# Nanobody design against B9 domain-containing protein 1

Target, B9 domain-containing protein 1: MAAASPSVFLLMVNGQVESAQFPEYDDLYCKYCFVYGQDWAPTAGLEEGISQIASKSQDVRQALVWNFPIDVTFKSTNPYGWPQIVLSVYGPDVFGNDVVRGYGAVHVPFSPGRHKRTIPMFVPESTSTLQKFTRP

Starting nanobody, numbered sequentially along the chain: QVQLVESGGGLVQPGGRLRLSCAASGFILGPDSMQWYRQSPGTERELVAAILIYVGMTDYGDSVKGRFTISRDNAKTTVYLEMNSLKPEDTATYYCSATDGDTQYWGRGTQVTVSS

Backbone model:
Amino acid sequence: MAAASPSVFLLMVNGQVESAQFPEYDDLYCKYCFVYGQDWAPTAGLEEGISQIASKSQDVRQALVWNFPIDVTFKSTNPYGWPQIVLSVYGPDVFGNDVVRGYGAVHVPFSPGRHKRTIPMFVPESTSTLQKFTRP
Amino acid sequence: QVQLVESGGGLVQPGGRLRLSCAASGFILGPDSMQWYRQSPGTERELVAAILIYVGMTDYGDSVKGRFTISRDNAKTTVYLEMNSLKPEDTATYYCSATDGDTQYWGRGTQVTVSS
């Protein structure tokens, strides 16, 4: 007689943050982290990481290539709160300080298998350059 | 099946306000982001506002920045576009869009007309 097993989901995430296109910026790095519901827990790997700084290629694509790995495993007893990958991209401003250049997010794919995602990146509104020059 | 239903469009005088709504259904995990686009006859669609549904980050087109606000409800199934200080050049069909992975879904659109 087979008894009903407790439901335990293991979600294994193996991949990379491959590349990005930011036409106005160079020398960028990417940070990833995961957001997930309270019933989810990491069991292996790293749930956050920071890439190396990339410079635009000299070819016509001018892509910022990181190929930065993500390897993490989560467990949960239910699918509510499914993990989402949150990406943030940083680079220097004119004073050499690191500022955010983009944020993006995507759920870990629900179906198993190999997936490739192009994630739109959004930026917070920044103080205009005119405001800095016109302050008394 | 994925469904995006816009509402709240209409006719309004310059300087007026409107609130658009877009109800999203049919997503397994919910959409990653949602956007409002607009299009006038003879022009390309332009991005008006965007929101990352779960983290809450927003972005706006330059022509609406400071006048329009995108937001979401607590259940993250509906997004809103609060349009203030409306101008005749805001006249367009407004489309709701949602991104789930690398697939983009579109609503049918709602007409906004700003005229005396």

All structures and binding changes here are computational predictions, not experimental observations.

## Around target His107 and Arg117

Problem: What do Tyr54Arg in CDR2 and Gly101Glu in CDR3 do to the starting nanobody, our first reference?

Solution: They are predicted to be harmful. Tyr54 rests against target Gln84 and His107, while Gly101 grazes target Val106 and Arg117. With long, charged side chains at both positions, the binder cannot be placed reliably, leaving the new contacts unknown.

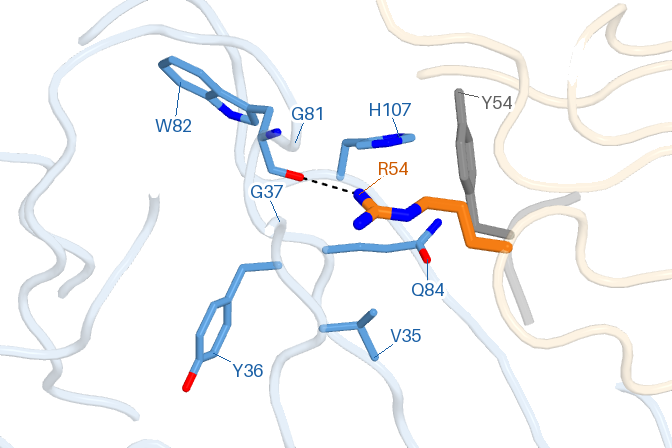
Tyr54Arg near target Gln84 and His107, with the old side chain gray, the new one orange and target residues blue. Throughout, dashed lines are the polar contacts of just the one model drawn; a bond that most other predictions lack is treated as absent in the text.

Problem: How do Leu29Asp in CDR1 and Met57Arg in CDR2 fare?

Solution: The modelled interface deteriorates. Leu29 nestles against target Trp82, His107 and Phe110, and Met57 against target Tyr103 and Pro124. The new binding arrangement is uncertain, but these largely nonpolar surfaces probably accommodate charge poorly.

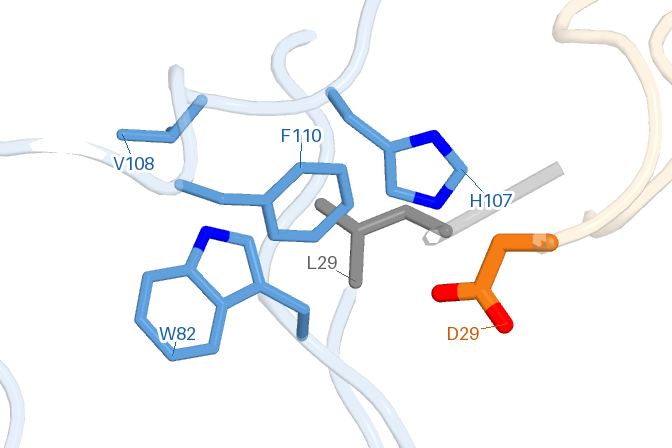
Leu29Asp near target Trp82, His107 and Phe110.

Problem: What about Ile28Thr with Leu29Phe, both in CDR1?

Solution: The pair is expected to hurt. Both original residues touch target Phe110, and no dependable complex emerges without them. Threonine offers less nonpolar surface, while phenylalanine may be too bulky.

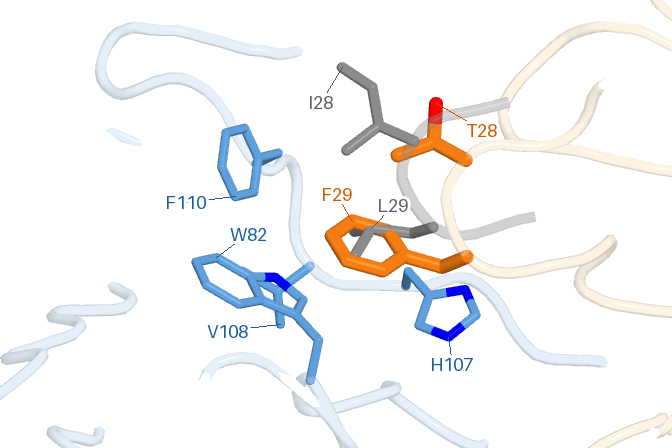
Ile28Thr and Leu29Phe near target Trp82 and Phe110.

Problem: What happens with Asp32Gln in CDR1 and Asp102Glu in CDR3?

Solution: The predicted effect is negative. Asp32 hydrogen-bonds to the side chain and backbone of target His107, whereas Asp102 only brushes target Lys116 and Arg117. The variant's placement is unclear; the longer, neutral glutamine may fail to reproduce those bonds.

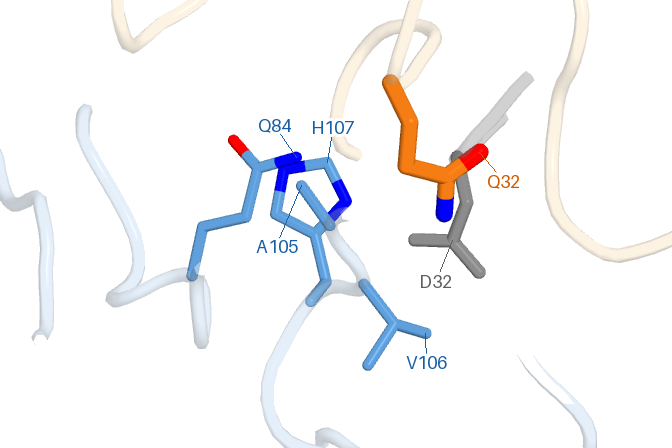
Asp32Gln near target Val106 and His107.

Problem: How does Gly101Arg fare alone?

Solution: It is predicted to be damaging, and the model settles on no trustworthy arrangement. Gly101 lies beside target Val106 and Arg117, so arginine could bring both crowding and charge repulsion.

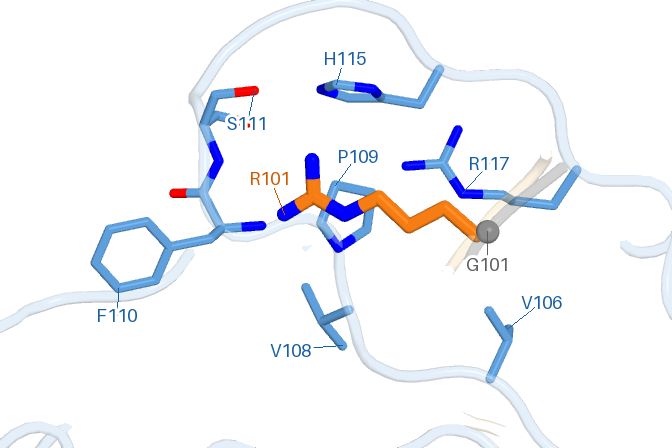
Gly101Arg, overlaid on the reference pose, near target Val106 and Arg117.

Problem: What follows from Asp32Tyr with Met57Val?

Solution: The modelled interface deteriorates, and its geometry becomes uncertain. Tyrosine replaces the compact carboxylate bonded to target His107, while valine may fall short of target Tyr103 and Pro124, which methionine reaches. Either could be responsible.

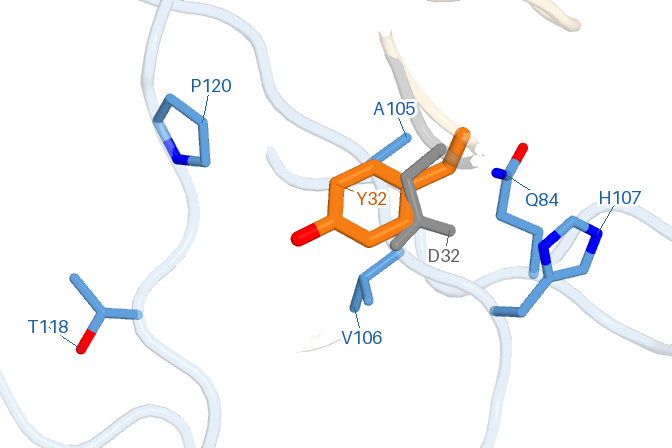
Asp32Tyr, overlaid on the reference pose, near target Gln84 and His107.

Problem: And Gly101Ser?

Solution: It is predicted to be harmless, with no clear gain, so the reference stays. Serine skims target Val106 and Arg117 as glycine does, and also Thr118. Small side chains appear to fit here.

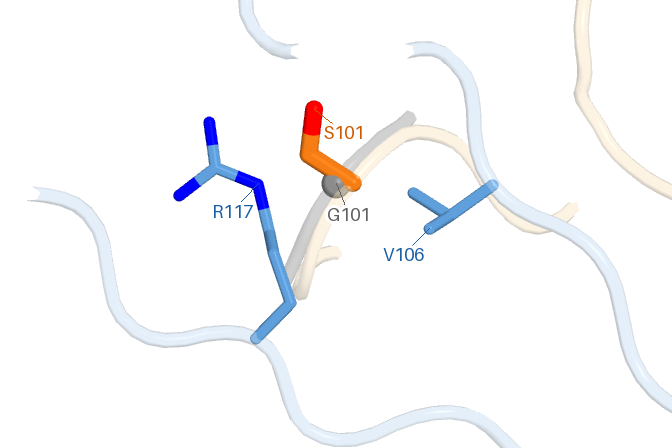
Gly101Ser near target Val106 and Arg117.

## Around target Tyr103 and Phe122

Problem: What do Thr58Arg in CDR2 and Thr99Ser in CDR3 do?

Solution: The modelled interface improves greatly, making this design the reference. Ser99 meets target Pro120, whereas Thr99 had no stable partner. Arg58 makes no lasting contact, and Thr58 only grazed target Val123. Elsewhere, binder Asp32 reaches target Ala105, binder Gln35 meets target Phe122, and binder Asp59 hydrogen-bonds to the target's Val123 backbone. The nanobody may sit more snugly, though neither substitution can be credited alone.

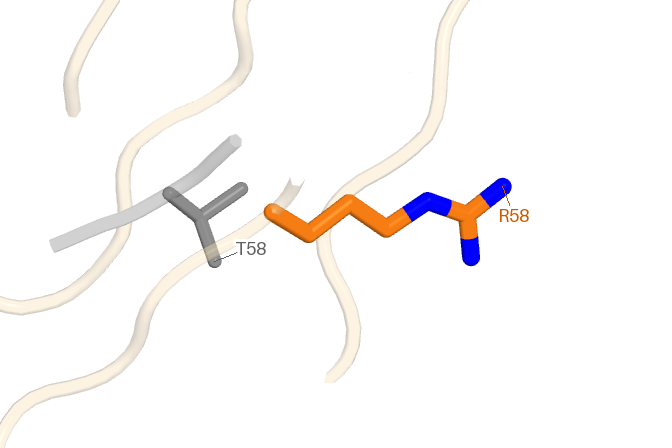
Thr58Arg, with no target residue close enough to be drawn.

Problem: How do Met57Leu and Asp102Ser compare?

Solution: They are predicted to be tolerated, but do not displace the reference. Leucine keeps methionine's contact with target Tyr103 and loses Phe122. Serine trades aspartate's salt bridge to target Arg117 for a hydrogen bond, and binder Asp59 loses its bond to target Val123. The salt bridge seems dispensable.

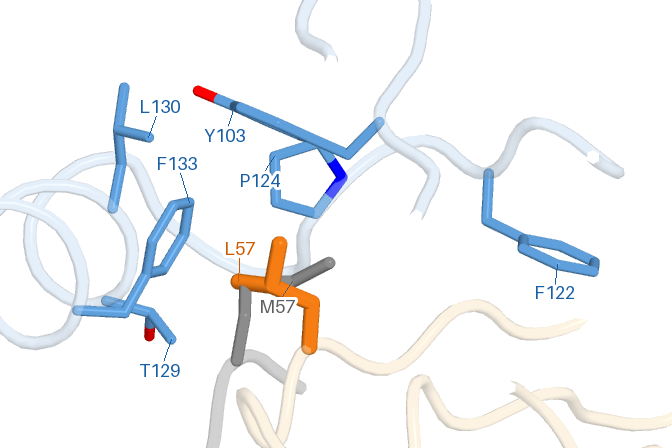
Met57Leu near target Tyr103, Phe122 and Pro124.

Problem: What is the effect of Ser33Trp in CDR1?

Solution: It is expected to hurt. Serine touches target Phe122; tryptophan instead lies against target Ile119 and Pro120. Binder Ser99 loses target Pro120, and binder Gly101 loses its backbone hydrogen bond with target Thr118. The large ring probably pushes CDR3 aside.

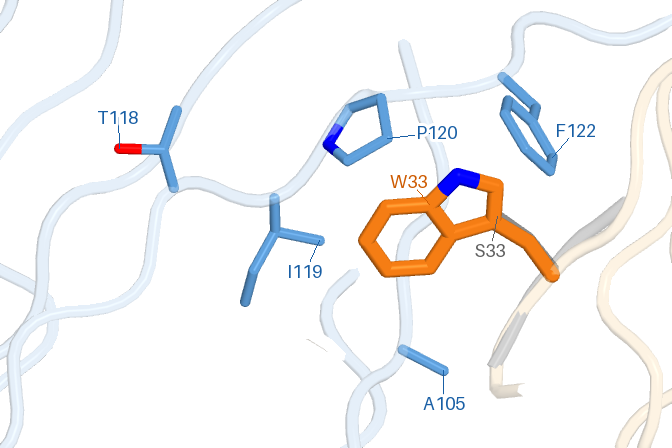
Ser33Trp near target Ile119, Pro120 and Phe122.

Problem: What about Leu52Ile with Asp59Leu, both in CDR2?

Solution: The predicted effect is strongly negative, with no reliable placement. Leu52 covers target Tyr103, Gly104 and Phe122, where isoleucine's earlier branching may fit poorly. Leucine's side chain also cannot replace Asp59's hydrogen bond to the target's Val123 backbone.

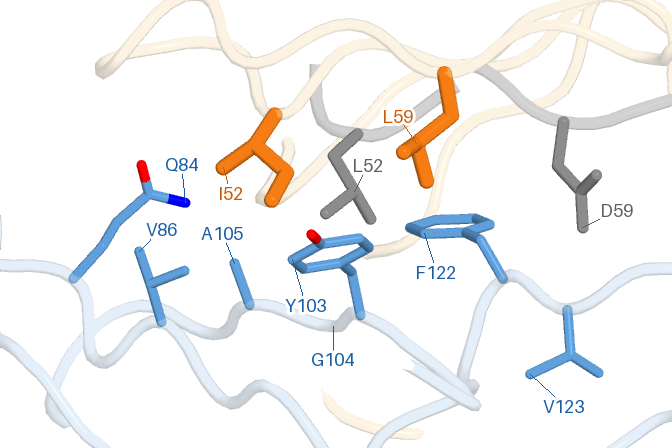
Leu52Ile and Asp59Leu near target Tyr103, Phe122 and Val123.

Problem: How does Leu52Met fare with Asp102Glu?

Solution: The pair is predicted to be harmful. Yet methionine touches the same target residues as leucine, and glutamate preserves the salt bridge to target Arg117. The contacts do not explain the decline.

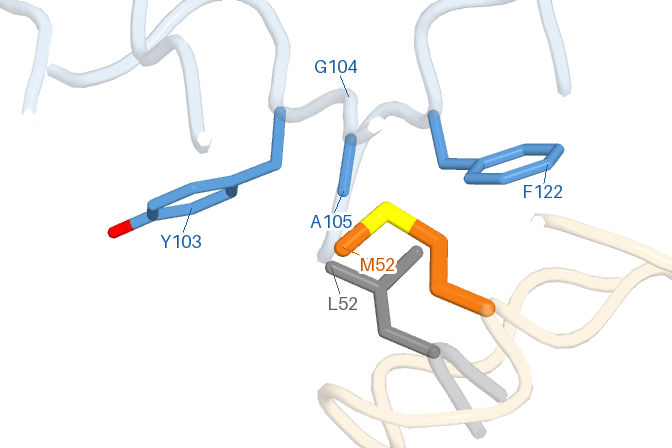
Leu52Met near target Tyr103, Gly104 and Phe122.

## Target Gln84 and the stretch from Arg117 to Glu125

Problem: What happens with Tyr54Phe and Val55Arg in CDR2?

Solution: The modelled interface deteriorates sharply, leaving no dependable structure. Phenylalanine removes a hydroxyl from the ring lying against target Gln84 and His107. Arginine puts a long, charged chain where valine touches target Tyr103, perhaps the more disruptive change.

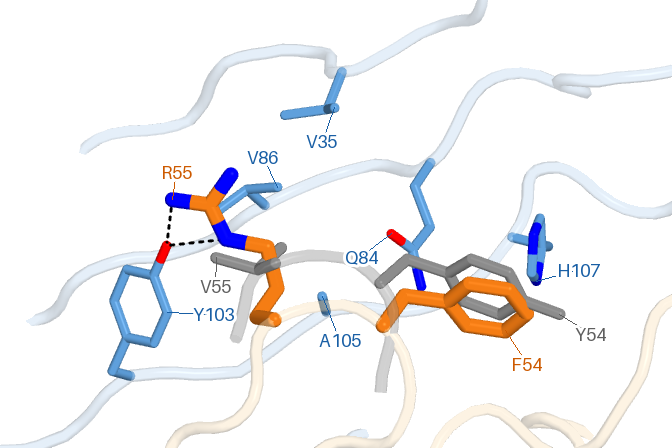
Tyr54Phe and Val55Arg near target Gln84, Tyr103 and His107.

Problem: What about Tyr54Asn with Asp102Glu?

Solution: This design is predicted to be advantageous and becomes the reference. Where tyrosine simply lay against target Gln84 and His107, asparagine hydrogen-bonds to both. Glu102 touches target Arg117 without Asp102's salt bridge. The amide's match to its polar neighbors is the likelier explanation, although it is never tested alone.

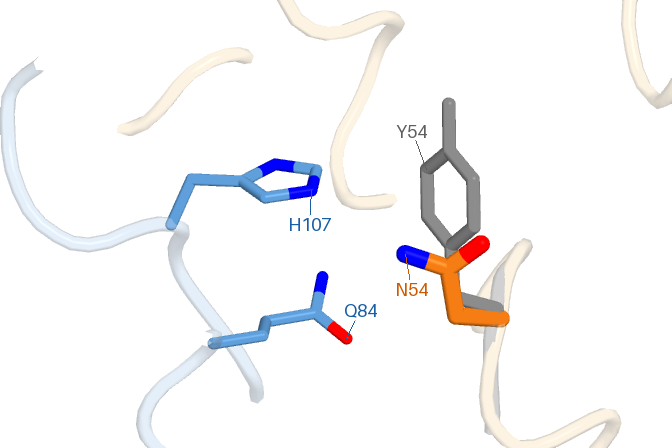
Tyr54Asn near target Gln84 and His107.

Problem: What does Asp59Ser do?

Solution: It is expected to help and is carried into the reference. Serine keeps the hydrogen bond to the target's Val123 backbone while shedding aspartate's packing against target Phe122, Val123 and Pro124. Binder Met57 gains target Pro124, binder Arg58 forms a backbone hydrogen bond with target Glu125, and binder Tyr60 also meets Glu125. A smaller, neutral residue may let this target loop approach more closely.

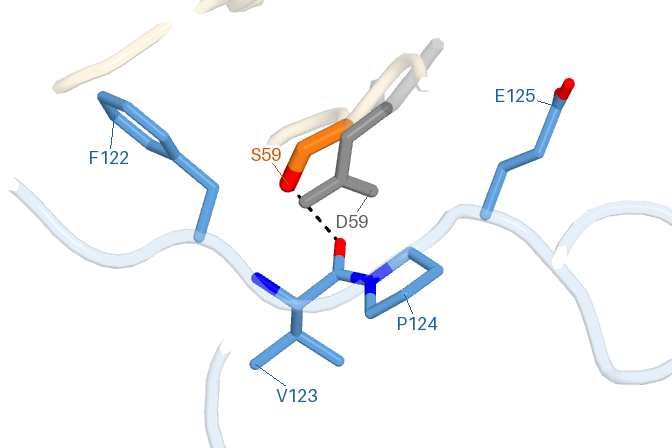
Asp59Ser near target Phe122, Val123, Pro124 and Glu125.

Problem: How does Gly56Tyr in CDR2 fare with Gly101Ser?

Solution: The predicted effect is negative, so the reference stands. Position 56 has no persistent target contact before or after. Ser101 hydrogen-bonds to target Arg117, replacing glycine's backbone bond with target Thr118, and binder Ser99 loses target Pro120. Serine was tolerated before that backbone bond appeared and may be costlier now, or Tyr56 may strain CDR2.

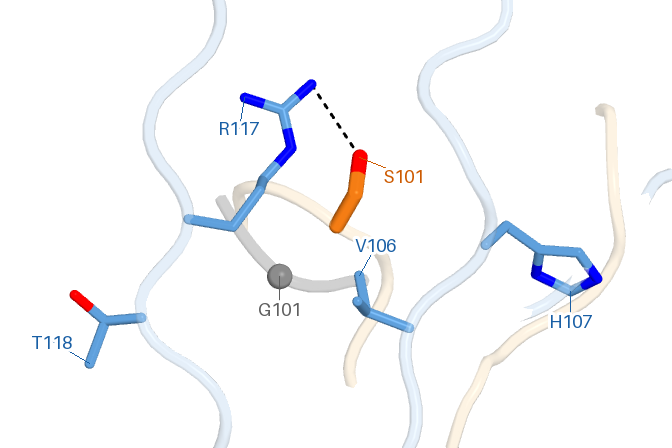
Gly101Ser near target Arg117 and Thr118.

## The whole interface

The best design combines Tyr54Asn, Thr58Arg, Asp59Ser, Thr99Ser and Asp102Glu. Its predicted interface is confident and far better than the starting one, with salt bridges from binder Arg58 to target Glu125 and from binder Glu102 to target Arg117.

Final nanobody: QVQLVESGGGLVQPGGRLRLSCAASGFILGPDSMQWYRQSPGTERELVAAILINVGMRSYGDSVKGRFTISRDNAKTTVYLEMNSLKPEDTATYYCSASDGETQYWGRGTQVTVSS

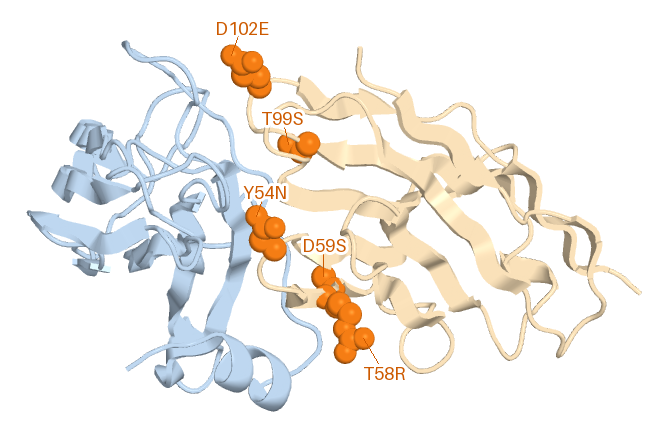
The final complex, with the target pale blue, the binder pale orange and side chains that differ from the start as orange spheres.

The predictions favor nonpolar binder side chains on the target's aromatic patches: Leu29 against target Trp82 and Phe110, Leu52 against target Tyr103 and Phe122, and methionine or leucine at 57. Target Gln84 and His107 suit compact hydrogen-bonding partners, binder Asp32 and Asn54. Along the target's Thr118 to Glu125 stretch, small binder residues are favored (Ser33, Ser59, Ser99 and Gly101), apparently allowing close approach and hydrogen bonds to its backbone.

The predictions argue against bulk at binder positions 33 and 101. Less certainly, because those substitutions come in pairs, they discourage replacing binder Asp32 or Leu52 and placing charge at 29, 55 or 57.